A nanobody against a Methylococcaceae gamma-glutamylcyclotransferase

The target is a gamma-glutamylcyclotransferase from Methylococcaceae, with this sequence: MPLNLNRLFVYGSLKRGTDHPMHKRMLRFCSFLEPARMQGYLYQLEGYPGAVQTGDDQWIQGELYRIEQAVGLFDLLDGYEECSKAFKPPHEYTREAIEVITESGQQLRAWVYLYNFSITGRQRIASGCY

The starting binder is a 123-residue nanobody: QVQLQESGGGLVQPGGSLRLSCAASGDIFYIESVGWYRQAPGHQRELVAVKGNKRKAKYTESVKGRFTISRDNARKMVYLQMNSLKPEDTAVYYCNARLLILRGGRIILGDYWGQGTQVTVSS

Predicted starting complex, target first:
């Protein structure tokens, strides 16, 4: 099975239209492809969302990007998510390769930043849309 | 090319306050984290405070409630407000930043340090 590890899935502040300055910065290293979704629960955190992967029939809506410059992208985003080697573990987010389904129906793997701390007391975003 | 320059150190009496400043210069694409470290004679350099972009600042236990790190990304400044100073706070204080810089169209991650500024707390 081919691995499309040149893909990034974003579901929060990095999406188009959020006015978050990091969105513009990441576009130096990647380009938008199409909407996509992943199986998971989405939680509201301290002004930003967190995704937890699941096997349930629950979906997080997001966006798929083609990675043009992987080293630069991950240096930027691992730093922004505070999961680079510059930050002491444990990390609130981890970068993982997971399965996503594109709006066009394609099933492929993409990099995503998954929430890695306890969700106890966190409010779930039931729509799956941040 | 990239330089960190501290200022604001000095001699102060116990219970006093100082504000350290650190100016970052150069072609900085993104400031990943900023921090302050200190080193007293006979001791290893220790973390005092660190701040990324998303999470709350972290402090070594002995300074919590007395010291506050802040950053001004637009001005590329890092600060350490030190209140209720004690003789054990006497040390050379170093500014640290982890930065993404632009070099020849490439982005390079680097770890940068200032030269240090002396803080002396004594009567």
């Amino acid at each position: 099975m081919p691995l499309n590890l040149n893909r990034l899935f974003v579901y929060g502040s990095l999406k188009r239209g959020t006015d978050h300055p990091m969105h513009k910065r990441m576009l130096r290293f990647c380009s938008f492809l199409e909407p996509a979704r992943m199986q998971g629960y989405l939680y509201q955190l301290e002004g930003y969302p967190g995704a937890v992967q699941t096997g349930d029939d629950q979906w997080i809506q997001g966006e798929l990007y083609r990675i043009e410059q992987a080293v630069g992208l991950f240096d930027l985003l691992d730093g922004y998510e505070e999961c680079s080697k510059a930050f002491k573990p444990p990390h609130e987010y981890t970068r993982e390769a997971i399965e996503v389904i594109t709006e066009s129906g394609q099933q492929l793997r993409a990099w995503v930043y998954l929430y890695n701390f306890s969700i106890t007391g966190r409010q779930r975003i039931a729509s799956g849309c941040y | 090319q990239v330089q960190l320059q501290e200022s604001g150190g000095g001699l102060v009496q116990p219970g006093g306050s100082l504000r350290l400043s650190c100016a970052a210069s150069g072609d900085i694409f993104y400031i990943e984290s900023v921090g302050w470290y200190r080193q007293a004679p006979g001791h290893q350099r220790e973390l005092v405070a660190v701040k990324g972009n998303k999470r709350k600042a972290k402090y070594t236990e002995s300074v919590k409630g007395r010291f506050t790190i802040s950053r001004d990304n637009a001005r590329k400044m890092v600060y350490l407000q030190m209140n209720s100073l004690k003789p054990e706070d006497t040390a050379v204080y170093y500014c640290n930043a982890r930065l993404l810089i632009l070099r020849g169209g490439r982005i390079i991650l680097g770890d940068y340090w200032g030269q240090g500024t002396q803080v002396t707390v004594s009567s």

Residues are numbered sequentially along each chain, without an antibody numbering scheme. All structures and effects on binding described here are computed predictions, not laboratory measurements.

The starting design uses all three binding loops. In CDR1, Phe29 and Tyr30 lie against a helical surface that includes the target's Met22, Arg25, Leu76 and Tyr80, while Glu32 and Ser33 meet its Phe87. In CDR2, Asn53, Lys54 and Arg55 make backbone hydrogen bonds to the target's Glu82. CDR3 reaches the target's Arg28, Phe29, Leu76 and Ala86. Each step makes one or two swaps in the parent sequence, meaning the best binder so far.

1. As for Tyr30 to Phe with Glu32 to Ser, both in CDR1, the binder ends up with better predicted binding. Phe30 keeps the tyrosine's contacts with the target's Met22, Arg25, Leu76 and Tyr80. Ser32 gives up a hydrogen bond to the target's Ser84 and only grazes Gly79 and Phe87, while the binder's Asn53 gains contact with Tyr80. Shedding a hydroxyl in a largely nonpolar site may help, as may removing an acid near an acidic surface. Both swaps enter the parent sequence.

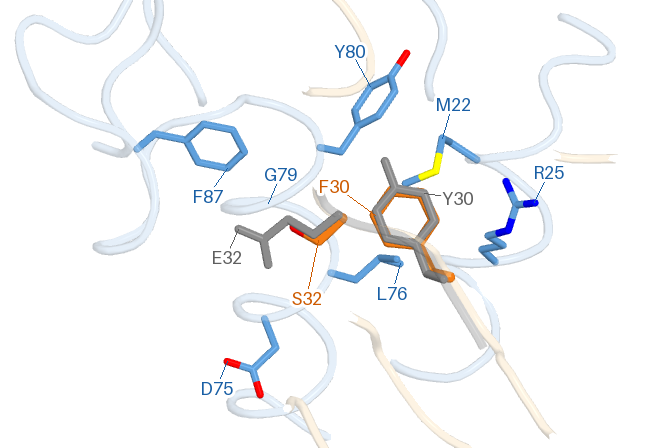
Tyr30 to Phe and Glu32 to Ser near the target's Met22, Leu76, Tyr80 and Phe87, with old side chains gray, new ones orange and target residues blue. Throughout, dashed lines are the polar contacts of just the one model drawn; the discussion ignores those that don't recur across predictions.

2. The variant with Arg55 to His in CDR2 and Gly105 to Thr in CDR3 is predicted to engage the target far less strongly than the parent sequence. His55 hydrogen-bonds to the target's Tyr48 and Glu92, but lacks arginine's salt bridge to Glu92 and backbone bond to Glu82. Thr105 makes only glancing contact. The pose shifts, bringing CDR3 to the target's Asp75 and parting the binder's Phe30 from the target's Leu76. Neither swap is kept.

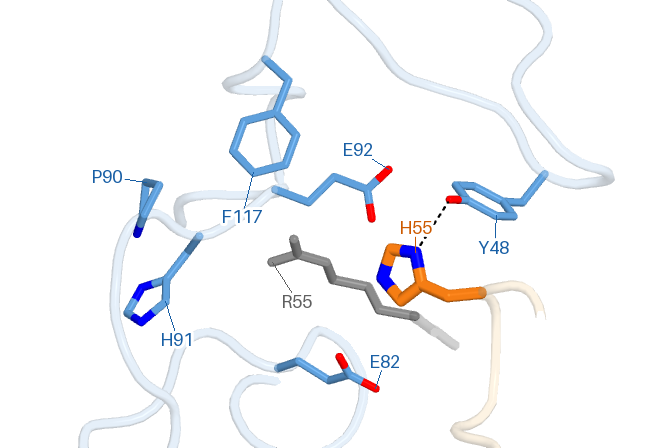
Arg55 to His beside the target's Tyr48, Glu82, Glu92 and Phe117.

3. For binding to the target, Gly105 to Thr alone is predicted to be harmful. The pose again shifts. The binder's Arg106 gains a salt bridge to the target's Asp75, but Phe30, Ser33 and Lys54 lose their respective links to the target's Leu76, Phe87 and Glu82. The new charge pair apparently cannot repay these losses, and the milder decline suggests that His55 adds to the damage in step 2. Gly105 stays.

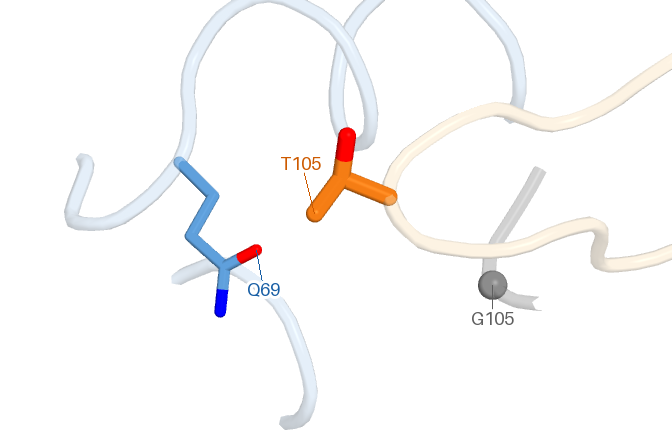
Gly105 to Thr near the target's Gln69, with the old binder laid onto the new pose.

4. Versus the parent sequence, the design with Ser33 to Ala in CDR1 and Arg98 to Lys in CDR3 is predicted to bind worse. Ala33 still meets the target's Phe87, and Lys98 its Ala86. In CDR2, Lys56 gains a salt bridge to the target's Glu46, while Arg55 loses its backbone bond to Glu82. That loss may matter, but the swapped residues' own contacts do not explain the result. The pair is dropped.

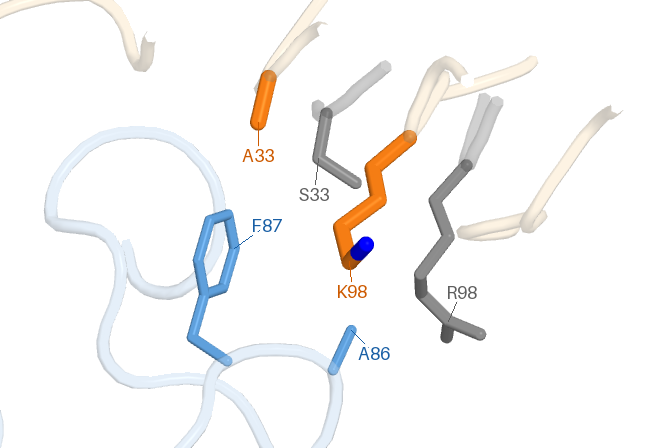
Ser33 to Ala and Arg98 to Lys beside the target's Ala86 and Phe87.

5. With Arg98 to Lys and Leu102 to Arg, both in CDR3, the binder is predicted to outperform the parent sequence. Lys98 maintains the contact with the target's Ala86. Leu102 only brushes the target's Arg28, and Arg102 has no lasting partner, but the binder's Gly105 now makes a backbone hydrogen bond to Arg28. The loop may sit more favorably, though neither swap can be credited alone. Both are carried forward.

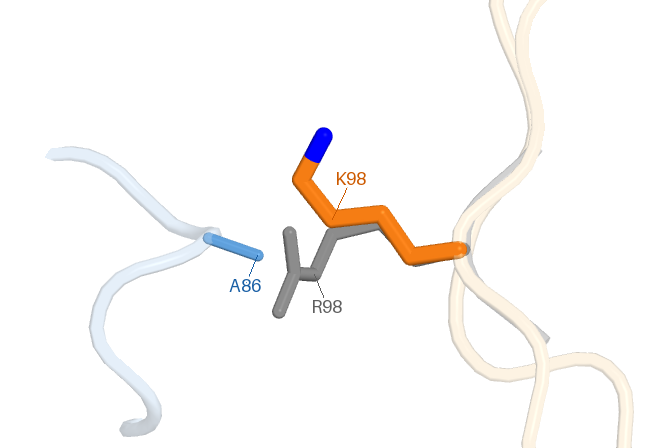
Arg98 to Lys beside the target's Ala86.

6. As for Ser33 to Ala by itself, the binder ends up binding better in the prediction. Both side chains touch the target's Phe87, and a methyl group plausibly suits that aromatic ring better than a hydroxyl does. Ala33 and Lys98 fare poorly together in step 4, where position 102 is leucine, so their effect seems to depend on the surrounding sequence. Ala33 joins the parent sequence.

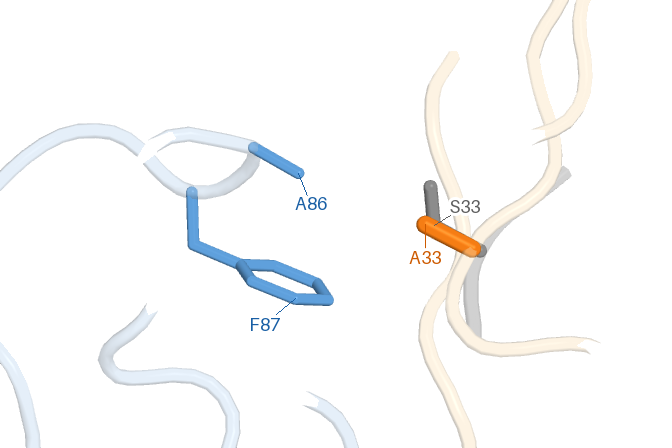
Ser33 to Ala beside the target's Ala86 and Phe87.

7. The Lys54 to Tyr variant, altered in CDR2, is expected to engage the target less strongly than the parent sequence. Lysine lays its chain against the target's Tyr48 and Tyr80 and forms a salt bridge with Glu81. Tyrosine keeps those neighbors and the backbone bond to Glu82, but offers Glu81 a neutral hydrogen bond instead. The missing positive charge is the likely cost, and Lys54 stays.

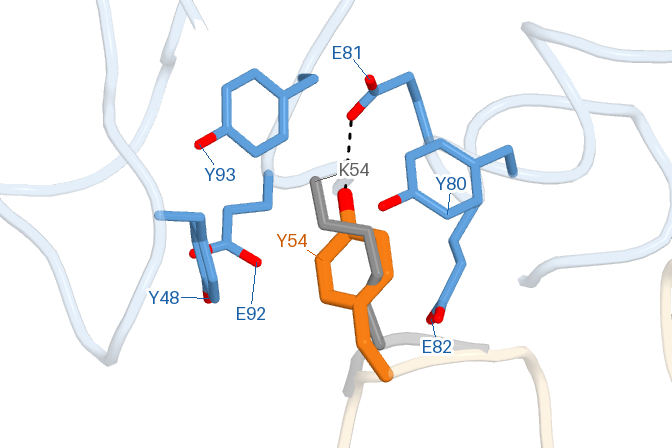
Lys54 to Tyr among the target's Tyr48, Tyr80, Glu81 and Glu82.

8. For predicted binding, Arg103 to Val with Gly105 to Thr, both in CDR3, is about neutral. Neither arginine nor valine at 103 holds a steady contact with the target. Thr105 preserves the hydrogen bond to the target's Arg28, which uses the backbone and so need not depend on glycine. The parent sequence is unchanged.

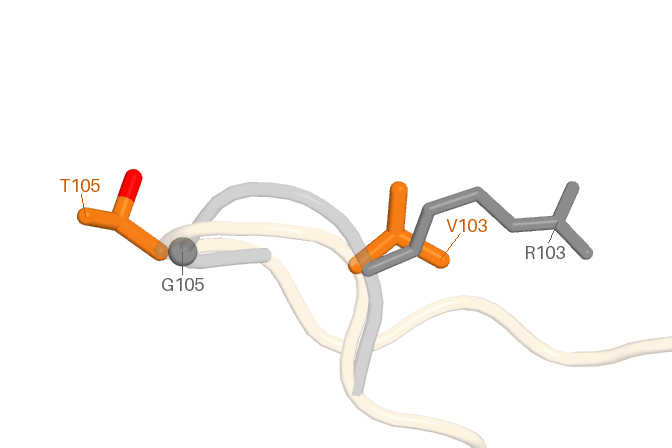
Arg103 to Val and Gly105 to Thr, with no target residue close enough to be drawn.

9. Versus the parent sequence, the design with Arg55 to His and Ala57 to Pro, both in CDR2, is predicted to bind about equally well. His55 gives up the salt bridge to the target's Glu92, but hydrogen-bonds to Glu82 and Glu92 and rests against Tyr48 and Tyr93. Unlike in step 2, it keeps the backbone bond to Glu82, and these contacts may together offset the lost charge pair. Position 57 has no regular target partner before or after. Neither swap is adopted.

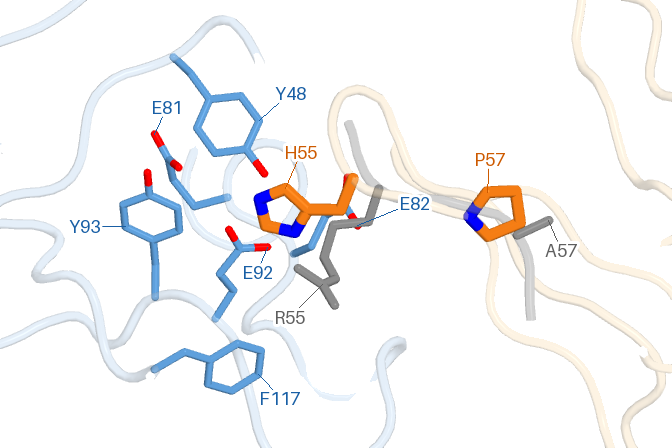
Arg55 to His and Ala57 to Pro near the target's Tyr48, Glu82, Glu92 and Tyr93.

10. With Asn53 to Ile in CDR2, the binder is predicted to underperform the parent sequence. Both residues touch the target's Tyr80 and make the backbone bond to Glu82, so the contacts leave the decline unexplained. A branched, nonpolar side chain may be less comfortable than an amide beside this acidic patch. Asn53 is retained.

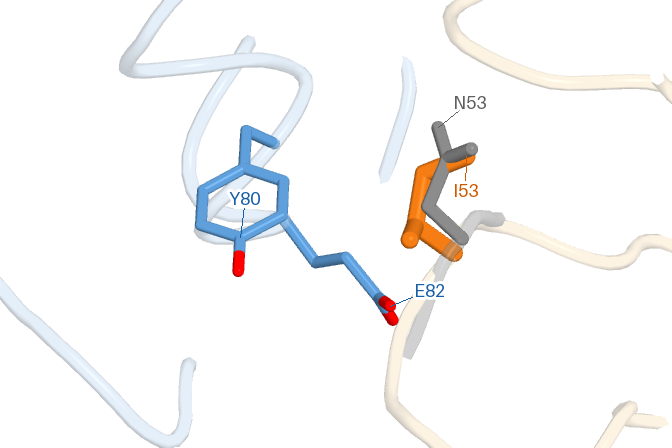
Asn53 to Ile beside the target's Tyr80 and Glu82.

11. As for Phe30 to Tyr, which restores the starting residue in CDR1, the binder ends up with far worse predicted binding. Phenylalanine sits among the target's Met22, Arg25, Leu76 and Tyr80, whereas the variant cannot be placed reliably. The hydroxyl may be hard to accommodate, which supports a role for Phe30 in step 1. Tyrosine does occupy this site in the starting design, however, so the size of the penalty probably depends on the other swaps. Phe30 stays.

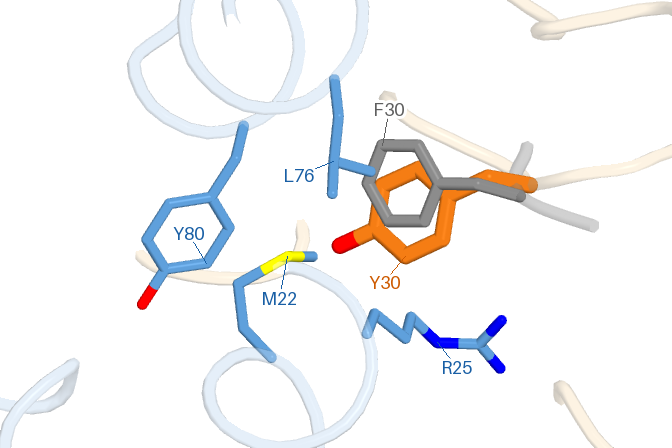
Phe30 to Tyr among the target's Met22, Arg25, Leu76 and Tyr80.

12. The variant with Leu100 to Phe and Leu109 to Glu, both in CDR3, is predicted to engage the target far less strongly than the parent sequence. Both leucines lie against the target's Asp75, and Leu100 also meets Leu76. No dependable arrangement emerges for the variant. A larger ring could crowd the helix and a glutamate could repel Asp75, but the two effects cannot be separated. Both leucines remain.

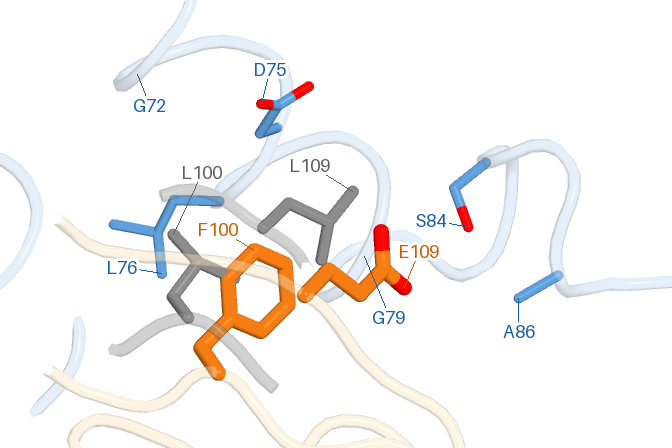
Leu100 to Phe and Leu109 to Glu near the target's Gly72, Asp75, Leu76 and Gly79.

13. For binding to the target, Phe29 to Gln in CDR1 is predicted to be very harmful. The binder's phenylalanine spans the target's Arg25, Arg28, Phe29 and Leu76. With glutamine, the binder's position becomes uncertain. A flexible, polar side chain probably cannot replace a flat ring that fits against both arginines and hydrophobic residues. The swap is discarded.

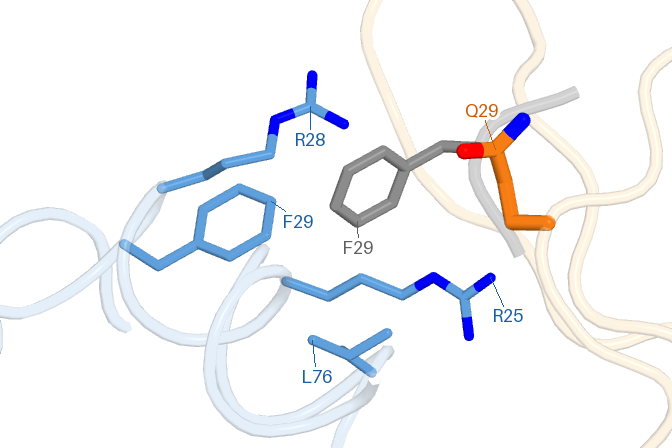
The binder's Phe29 to Gln beside the target's Arg25, Arg28, Phe29 and Leu76.

14. Versus the parent sequence, the design with Ala57 to Pro in CDR2 and Gly105 to Thr in CDR3 is expected to bind about as well. Pro57, like alanine, makes no sustained contact, and Thr105 keeps the backbone bond to the target's Arg28. An essentially unaltered interface fits the neutral result. Neither swap is carried forward.

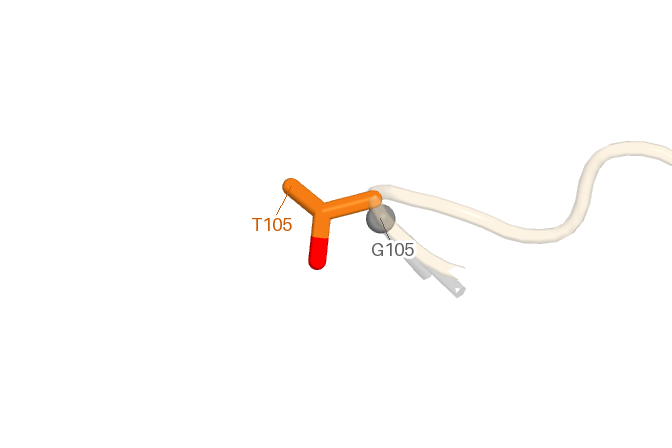
Gly105 to Thr, with no target residue near enough to be drawn.

15. With Gly105 to Thr alone, the binder is predicted to perform much like the parent sequence. Here the backbone bond to the target's Arg28 lapses at no evident cost, suggesting that it is dispensable. The same swap is unfavorable in step 3, where the pose shifts, so the swaps adopted since may make the binder more tolerant. Gly105 remains.

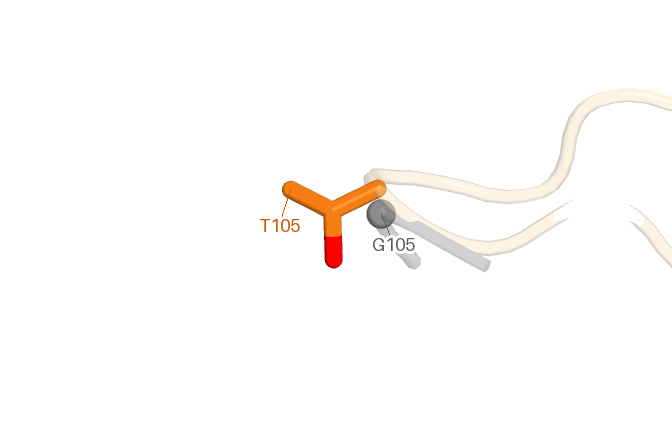
Gly105 to Thr as a single swap, with no target residue close enough to be drawn.

16. As for Phe30 to Leu in CDR1, the binder ends up binding far worse in the prediction. No trustworthy complex is obtained once the ring leaves the target's Met22, Arg25, Leu76 and Tyr80. Leucine is nonpolar but smaller and branched. Taken with the tyrosine result, this suggests that the site favors both an aromatic shape and a nonpolar tip. Phe30 is kept.

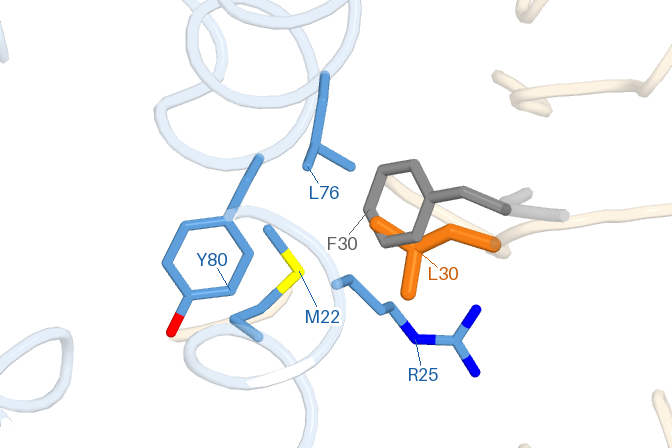
Phe30 to Leu among the target's Met22, Arg25, Leu76 and Tyr80.

17. The variant with Lys54 to Met in CDR2 and Leu109 to His in CDR3 is predicted to engage the target far less strongly than the parent sequence. Its binding geometry is unresolved. Methionine cannot form lysine's salt bridge with the target's Glu81, and histidine changes the shape and polarity of the contact with Asp75. The lost charge echoes step 7, but Leu109 is also replaced in step 12, so either swap or both could be responsible. Neither is kept.

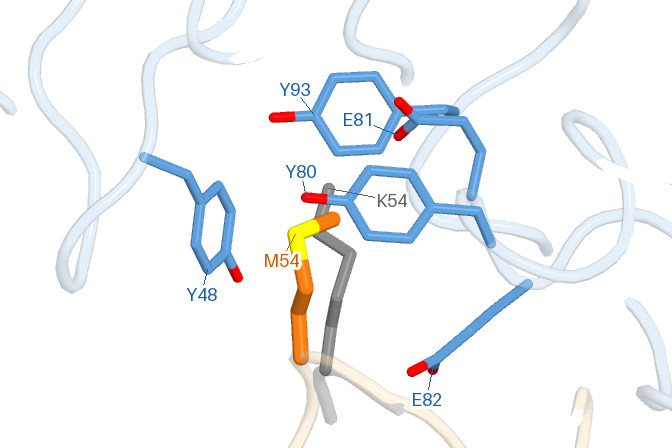
Lys54 to Met among the target's Tyr48, Tyr80, Glu81 and Glu82.

The best design overall is the parent sequence established in step 6: QVQLQESGGGLVQPGGSLRLSCAASGDIFFISAVGWYRQAPGHQRELVAVKGNKRKAKYTESVKGRFTISRDNARKMVYLQMNSLKPEDTAVYYCNAKLLIRRGGRIILGDYWGQGTQVTVSS

It carries Tyr30 to Phe, Glu32 to Ser, Ser33 to Ala, Arg98 to Lys and Leu102 to Arg. It is predicted to bind far better than the starting design, and its interface is modelled with confidence.

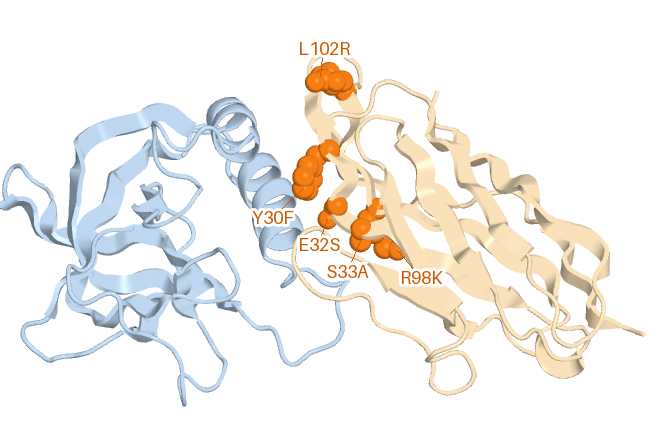
The whole final complex, with the target pale blue, the binder pale orange and side chains that differ from the start as orange spheres.

On this target, the predictions favor phenylalanines at binder positions 29 and 30, covering the helical surface around the target's Met22, Arg25, Arg28, Phe29, Leu76 and Tyr80. A small nonpolar residue at 33 suits the target's Phe87. CDR2 is best served by Asn53, a positive Lys54 facing the target's Glu81, and intact backbone bonds to Glu82. Arg55 pairs with the target's Glu92, although histidine can be tolerated there. Leucines at 100 and 109 against the Asp75 helix appear worth keeping, while Ser32, Lys98 and Arg102 have support only from paired swaps. Positions 57, 103 and 105 look permissive in the best design.

The predictions disfavor glutamine at 29, tyrosine or leucine at 30, isoleucine at 53 and loss of the charge at 54. They also argue against gaining a peripheral salt bridge at the expense of the aromatic contacts of CDR1 or the backbone bonds of CDR2.